Client: The target is a VOC family protein from an Acidimicrobiia bacterium, possibly just one domain of it: MFEGNVLVPMLPASDIDRAKSFYADKLGMKPIAERDGDLRYEAGGGWFIVYPSGSAGTNQATAATWEIEDIDAAVTEMKSRGVEFQDFEIEGMEMENSILTSPTGARAAWFFDSERNILGLMQQPV

The starting minibinder is: SREFVRLLFHYMPEFLNSPDFDASEAILDNIVDGFEAAGDATEKEREKFMEFAELIKKKIQKRRNQ

Structure prediction before any mutation:
Amino acid sequence: MFEGNVLVPMLPASDIDRAKSFYADKLGMKPIAERDGDLRYEAGGGWFIVYPSGSAGTNQATAATWEIEDIDAAVTEMKSRGVEFQDFEIEGMEMENSILTSPTGARAAWFFDSERNILGLMQQPV
Amino acid sequence: SREFVRLLFHYMPEFLNSPDFDASEAILDNIVDGFEAAGDATEKEREKFMEFAELIKKKIQKRRNQ
């Protein structure tokens, strides 16, 4: 039923202008549309929405993850722009430059946006 | 197989930060069960996945005992 349909991720923001500035200044993203207070962003052939909500900042789980080709370059650039990454300590898995390398060779990093959404970056092994 | 690695990463903040250790272990076990049931991994892929899951489980268990 739903496998042929687009799923649109929705990220809450308590301050939509602050969120717009974060996504532009830290991630280099411009909205493709702004409607009724919502910000719509393109993401790999689909889109996601950042919307005003008093519930922003309450989700302790990963809200969304970008799969990317060069996680080292992305993390380095994002840190240079002031993005805060989460560091974890797990024996047997190396975490360098806030990037966790798994035994499968896949690598991941986690950061907060301005609205405290937890967002991820992932690079599959080549 | 790639789907289950994505799930492990997706849940990583909860595995490493949540005080609900029983829920964290249940989520991890559920992901491992799904991987096993899919049955489409090579022996090498299975070995690496199980190593990844075991390292996470050890971390959850250490946090429980701290």
């Amino acid at each position: 039923m739903f496998e042929g349909n687009v799923l649109v991720p929705m990220l809450p923001a308590s301050d939509i202008d602050r969120a717009k500035s974060f996504y532009a200044d830290k991630l280099g993203m411009k909205p493709i549309a702004e409607r009724d207070g919502d910000l719509r962003y393109e993401a790999g052939g689909g889109w996601f929405i950042v919307y005003p909500s008093g519930s922003a900042g309450t989700n302790q789980a990963t809200a969304a993850t970008w799969e990317i080709e060069d996680i080292d370059a992305a993390v380095t650039e994002m840190k240079s722009r002031g993005v805060e990454f989460q560091d974890f300590e797990i024996e047997g898995m190396e975490m360098e430059n806030s990037i966790l390398t798994s035994p499968t060779g896949a690598r991941a990093a986690w950061f907060f946006d301005s609205e405290r959404n937890i967002l991820g970056l992932m690079q599959q092994p080549v | 197989s790639r789907e289950f690695v994505r799930l492990l990463f997706h849940y990583m903040p909860e595995f490493l930060n949540s005080p609900d250790f029983d829920a964290s272990e249940a989520i991890l076990d559920n992901i491992v069960d799904g991987f096993e049931a899919a049955g489409d991994a090579t022996e090498k892929e299975r070995e690496k996945f199980m190593e990844f899951a075991e390292l996470i489980k050890k971390k959850i268990q250490k946090r429980r005992n701290q």

Every structure and outcome here comes from computation, and none from experiment.

In the first trial, what does K48A do to the binder?

Consultant: Predicted affinity is essentially unchanged, so the starting design remains the parent, the best so far. Lys48, on helix 3, rests against the target's Pro103 and Thr104. Alanine keeps only Thr104, which suggests the long side chain adds little.

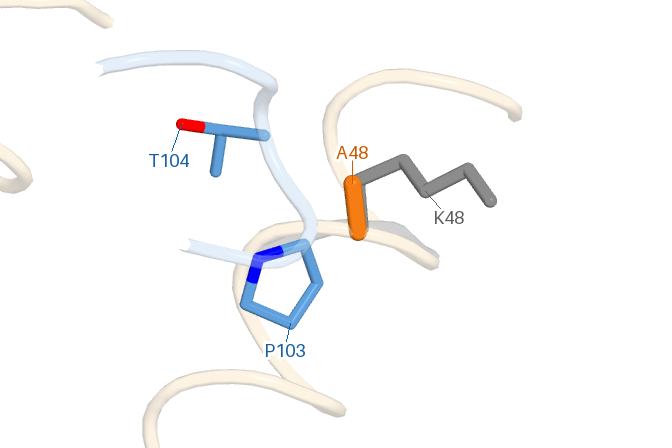
K48A beside the target's Pro103 and Thr104, with the old side chain gray, the new one orange and target residues blue. Each close-up shows one of several predicted models, with close polar atoms joined by dashes; some don't hold up in repeat predictions, and the text doesn't count them.

Client: What about A26S, in helix 2?

Consultant: It scores far below the parent. Neither residue makes steady contact with the target, though the binder's Pro13 loses the target's Phe88. A polar hydroxyl may disturb the binder's own packing, but the contacts don't establish a cause.

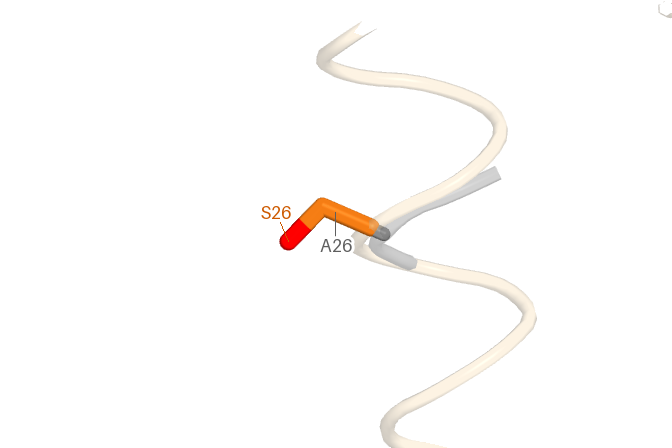
A26S, with no target residue near enough to draw.

Client: And reversing a charge with E51K?

Consultant: The modelled interaction holds steady. Glutamate and lysine both lean on the target's Pro103 from helix 3, so that contact seems indifferent to charge.

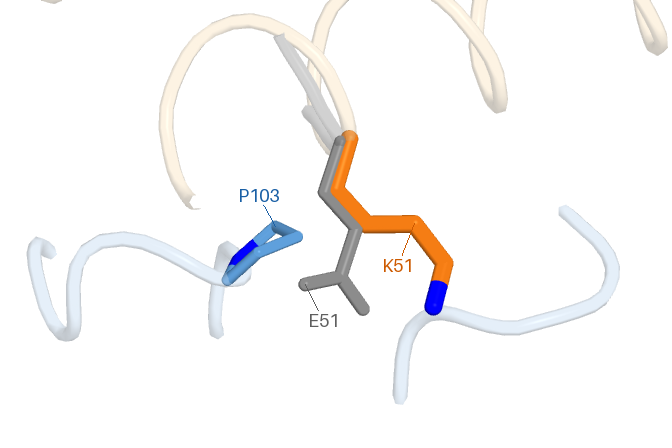
E51K next to the target's Pro103.

Client: How does R6K/K62A fare?

Consultant: It scores level with the parent. On helix 1, Lys6 preserves arginine's salt bridge to the target's Glu67 and its contact with Met122, as suits another long, positive side chain. Ala62 gives up only a glancing touch on the target's Glu91.

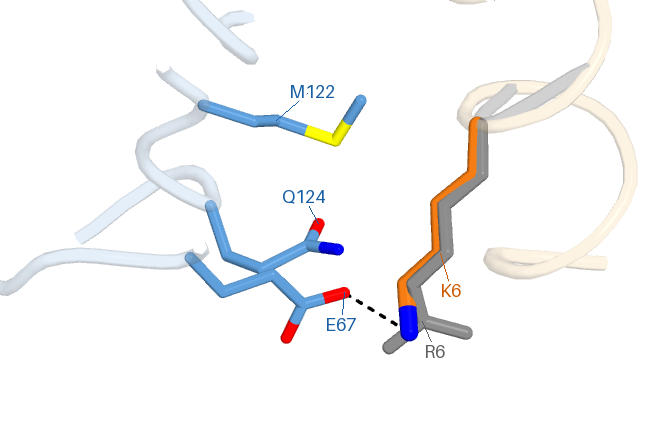
R6K with the target's Glu67, Met122 and Gln124.

Client: What happens with R6E/L16F?

Consultant: Predicted affinity is lower. Glu6 gains a hydrogen bond to the target's Gln124 but puts a negative charge beside Glu67, where the salt bridge was. Phe16 meets the target's Phe88 and Ile90 as leucine does, while the binder's Lys59 loses Ile90. Repulsion is a plausible cause, though the two edits aren't separated.

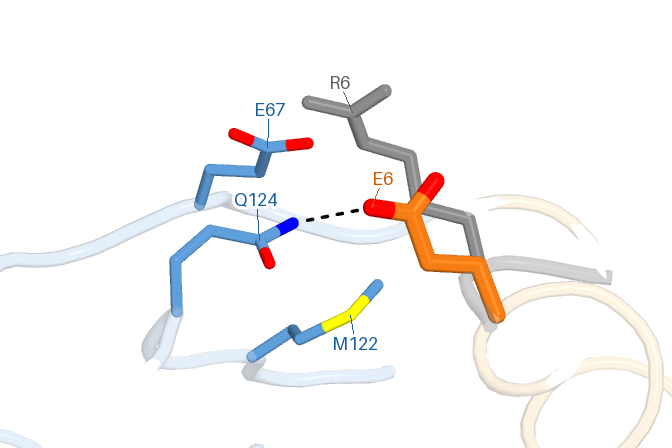
R6E with the target's Glu67, Met122 and Gln124.

Client: Take E14V/F52Y next.

Consultant: The modelled interaction gets weaker. Val14, on helix 1, adds the target's Gln60 to its Ala61 contact. Tyr52, on helix 3, stays against the target's Met93, Ser102 and Pro103 and hydrogen bonds to the Thr101 backbone.

Elsewhere, the binder's His10 gains contacts, but its Arg2, Phe9 and Lys48 lose the target's Gln124, Arg107 and Thr104, respectively. That suggests a shifted fit, for which either edit could be responsible.

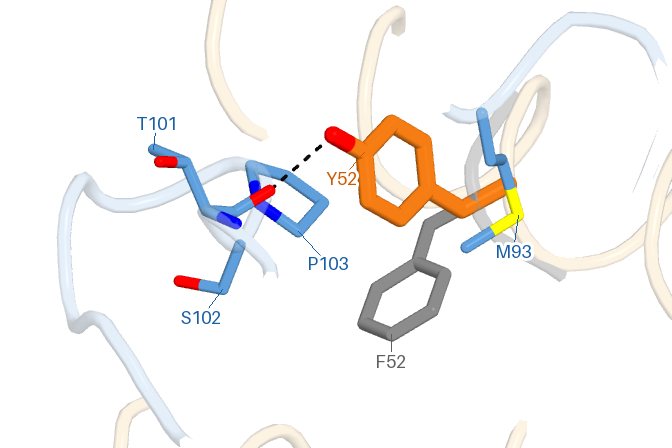
F52Y by the target's Met93, Thr101, Ser102 and Pro103, with the old binder laid onto the new pose.

Client: And R6V/F52Y?

Consultant: Predicted affinity is much lower. Val6 still reaches the target's Met122 but cannot form the Glu67 salt bridge. Tyr52 again bonds to the Thr101 backbone. The binder gains contacts with the target's Leu100 and Met93, while others with Ala61, Thr62 and Thr104 go. Both Tyr52 variants fall behind, so the hydroxyl may fit poorly, with the missing bridge adding to the cost here.

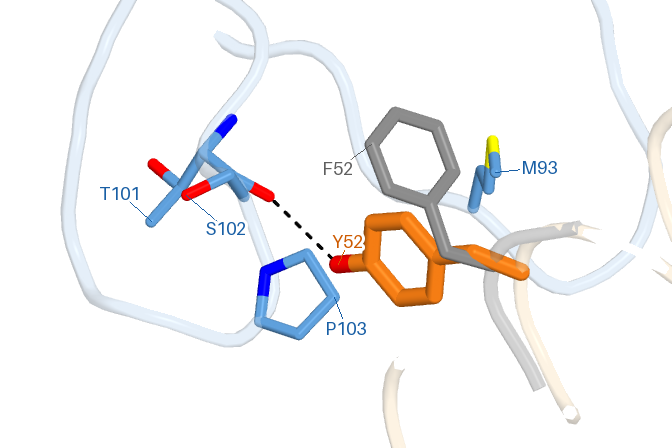
F52Y near the target's Met93, Thr101, Ser102 and Pro103, with the earlier binder overlaid on the new pose.

Client: What does L16M do?

Consultant: It scores above the parent and becomes the new one. Methionine, on helix 1, touches the same target residues as leucine, Phe88 and Ile90. With no new partner to explain the gain, my inference is that a flexible, unbranched chain fits this hydrophobic patch more closely.

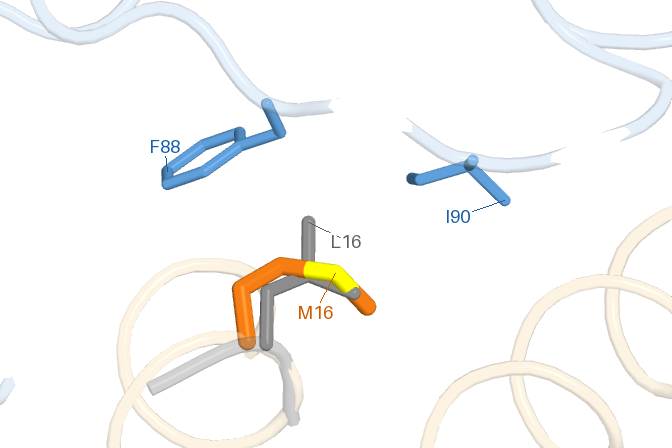
L16M against the target's Phe88 and Ile90.

Client: How about P19G?

Consultant: Predicted affinity stays about the same, and the parent keeps proline. Neither residue in this binder loop has a lasting target contact, and the extra flexibility appears tolerated.

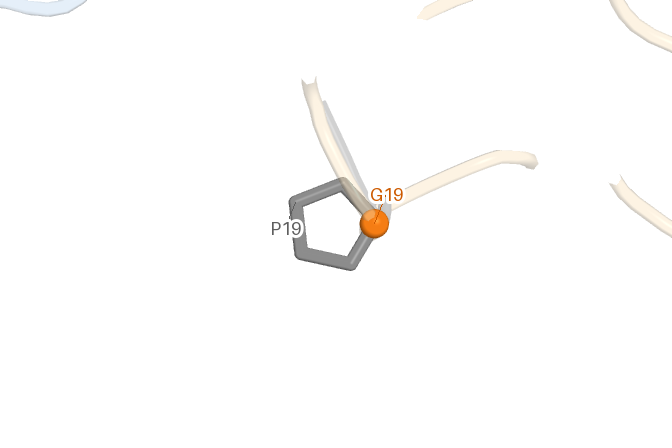
P19G, with no target residue within drawing range.

Client: And K48A, now alongside Met16?

Consultant: Again it scores on a par with the parent. This time alanine touches both Pro103 and Thr104 on the target, so even a short side chain can cover this spot.

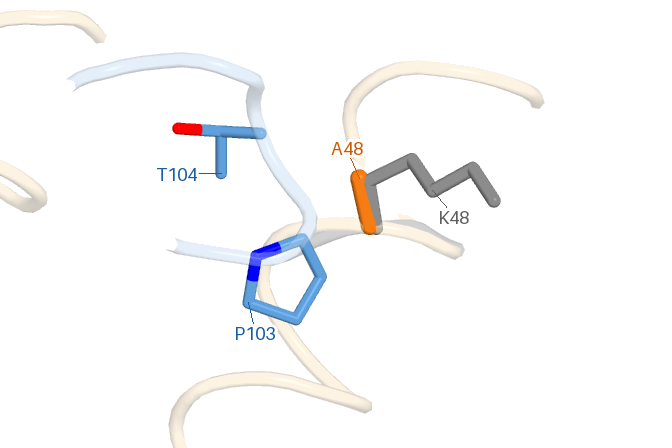
K48A by the target's Pro103 and Thr104.

Client: What comes of M16L/K59I?

Consultant: The modelled interaction gets much weaker. Leu16 still meets the target's Phe88 and Ile90. Ile59, on helix 3, keeps Ile90 but loses Glu89, since its side chain cannot hydrogen bond to that backbone as lysine's does. The binder's Met12 and Pro13 also leave Phe88, and its Asn17 loses a hydrogen bond to the target's Gln86. Undoing Met16 probably costs something, and the missing polar anchor may loosen this region further.

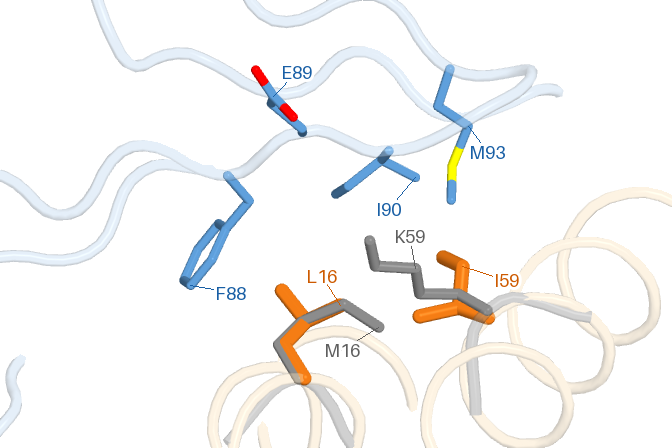
M16L/K59I with the target's Phe88, Glu89, Ile90 and Met93.

Client: What about K48L?

Consultant: There is no real change in predicted affinity. Leucine lies against the target's Pro103 and Thr104 just as lysine does, and being more hydrophobic brings no apparent benefit.

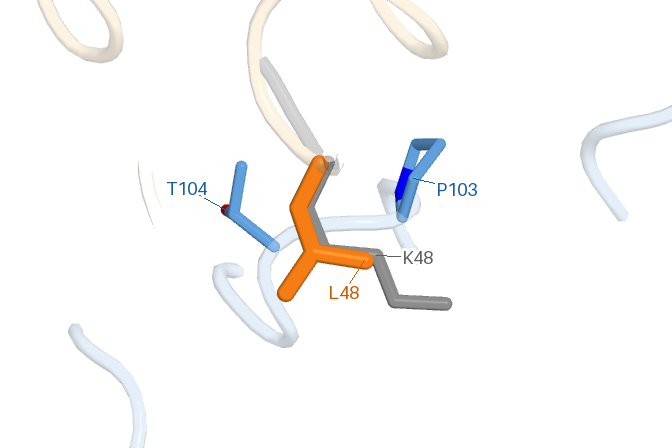
K48L against the target's Pro103 and Thr104.

Client: And R2H/K48H?

Consultant: The pair scores about even with the parent. His2, near the start of helix 1, only grazes the target's Gln124, where arginine makes fuller contact. His48 retains Pro103 and Thr104. The binder's Pro13 also loses Phe88, so that loss alone probably doesn't explain the drop with A26S.

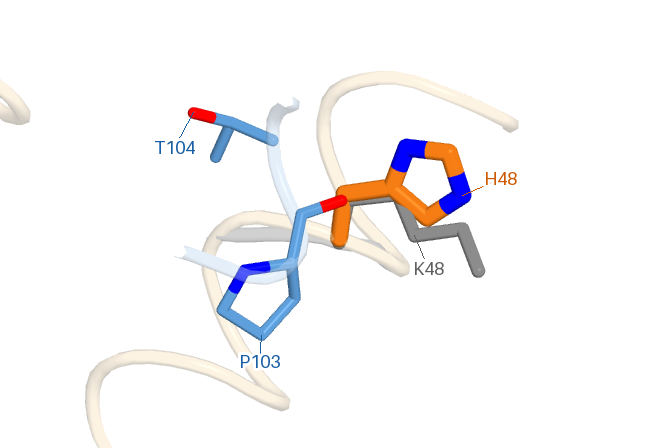
K48H beside the target's Pro103 and Thr104.

Client: How does N17Q turn out?

Consultant: The modelled interaction is about as strong as before. The longer amide, on helix 1, keeps the hydrogen bond to the target's Gln86 and also reaches Phe88. The added contact brings no clear gain, so Asn17 stays.

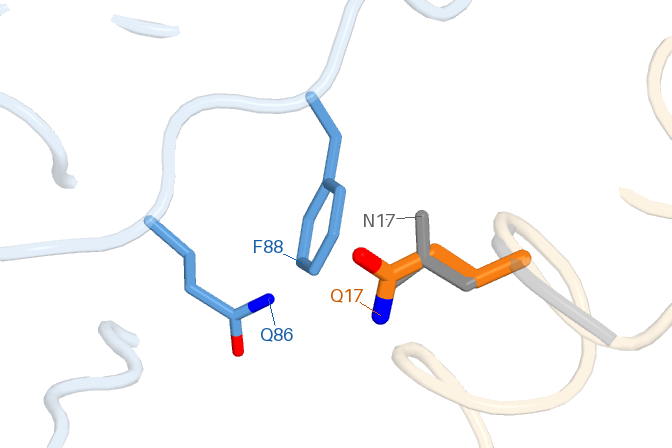
N17Q with the target's Gln86 and Phe88.

Client: What does I56N do?

Consultant: It scores far below the parent, and the predictions give no reliable placement on the target. Ile56 only brushes the target's Met93, so direct contact hardly explains this. It may support helix 3 within the binder's hydrophobic core, a role that polar asparagine would fill poorly.

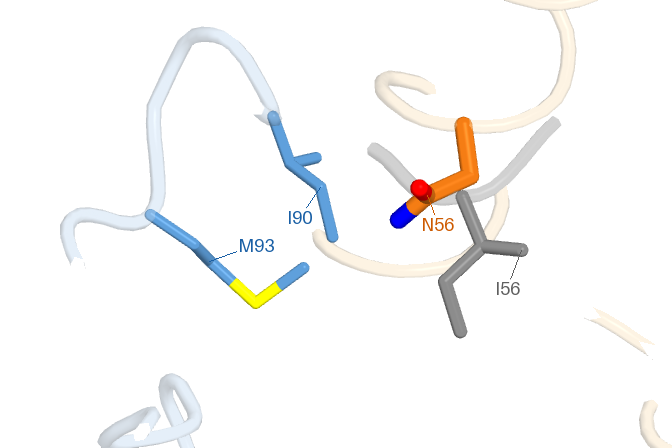
I56N near the target's Ile90 and Met93, with the variant laid onto the earlier design's pose.

Client: And F9Y?

Consultant: Predicted affinity is far lower. Phe9, on helix 1, nestles among the target's Ser102, Ala106, Arg107, Ala108, Trp110 and Met122, mostly strand residues. Tyrosine adds hydrogen bonds to Ser102 and to the backbones of Ser102 and Ala106, but loses Arg107, and the binder's Pro13 leaves Phe88. The new bonds probably don't repay the cost of crowding the pocket and taking a hydroxyl out of water.

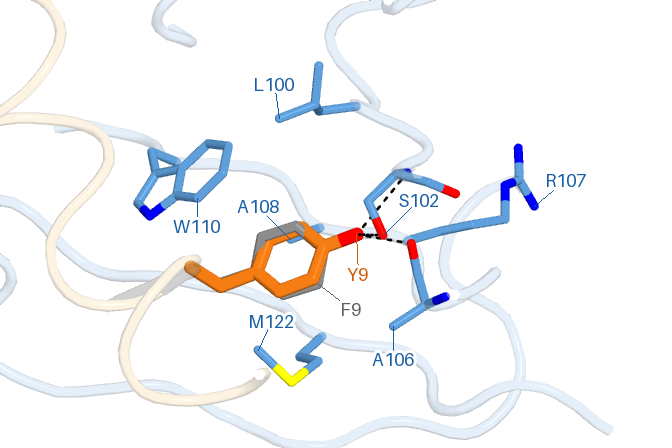
F9Y among the target's Leu100, Ser102, Ala106, Arg107, Ala108, Trp110 and Met122.

Client: What happens with E14L/K59Q?

Consultant: The modelled interaction gets stronger, and both edits carry into the new parent. Leu14 moves from the target's Ala61 to Gln60, adding a hydrogen bond between their backbones. Gln59 keeps the Ile90 contact and the hydrogen bond to the Glu89 backbone, suggesting that a donor there need not be charged.

The binder's His10 also gains Ala61 and a backbone hydrogen bond with Thr62, while its Lys62 forms a salt bridge with the target's Glu91. The binder may sit better against both loops, but neither edit can be credited alone.

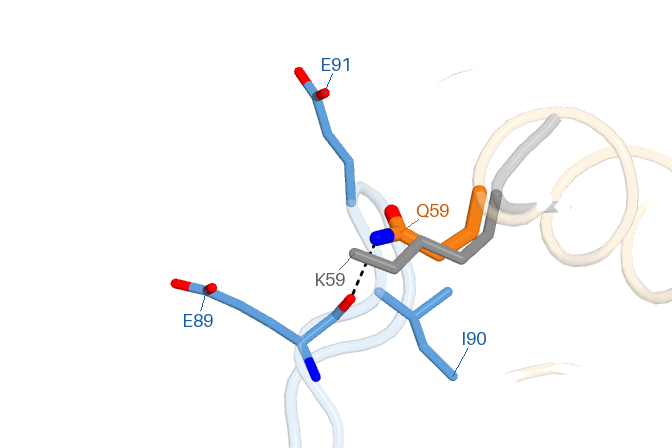
K59Q with the target's Glu89, Ile90 and Glu91.

Client: And R2W/K48R?

Consultant: It scores much the same as the parent, which stays. Trp2 spreads beyond the target's Gln124 to Glu67, Ala106 and Met122, and Arg48 keeps Pro103 and Thr104. Covering more surface here brings no evident reward.

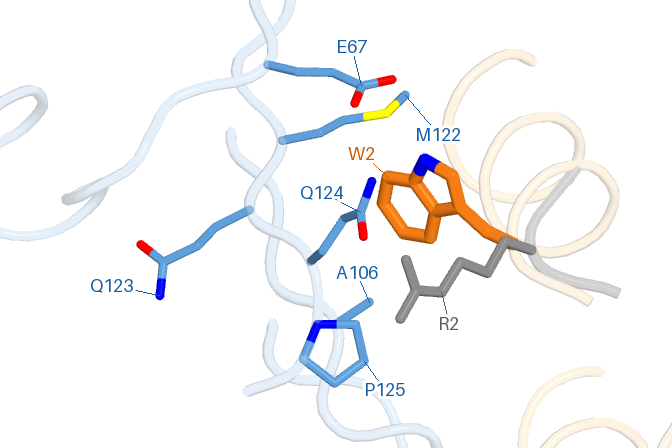
R2W by the target's Glu67, Ala106, Met122, Gln123, Gln124 and Pro125.

Client: Which design is best overall?

Consultant: The one carrying E14L/L16M/K59Q, with a confidently modelled interface and higher predicted affinity than the start: SREFVRLLFHYMPLFMNSPDFDASEAILDNIVDGFEAAGDATEKEREKFMEFAELIKKQIQKRRNQ

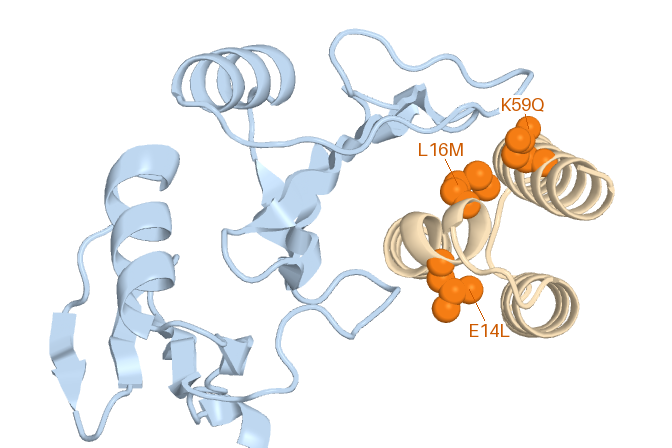
The final complex, with the target pale blue, the binder pale orange and the side chains that differ from the start as orange spheres.

Client: So what does this target want from a binder?

Consultant: The predictions favor a hydrophobic center on helix 1: Phe9 in the pocket by the target's Trp110 and Met122, Met12 and Pro13 against Phe88 and Trp110, and flexible Met16 over Phe88 and Ile90. From helix 3, Phe52 and Leu55 cover the target's Met93.

Around that center, they favor arginine or lysine at binder position 6, facing Glu67, and a hydrogen bond donor at 59 for the Glu89 backbone, with Gln59 alongside Leu14 the best combination tried. In that design, the binder's His10, Asn17 and Lys62 add polar links to the target's Thr62, Gln86 and Glu91. Binder positions 2, 19, 48 and 51 tolerate the changes tried.

The predictions argue against tyrosine at 9 and against polar replacements for Ala26 or Ile56, despite their having little or no target contact. Less certainly, because these come in paired edits, they disfavor tyrosine at 52, glutamate or valine at 6, and isoleucine at 59.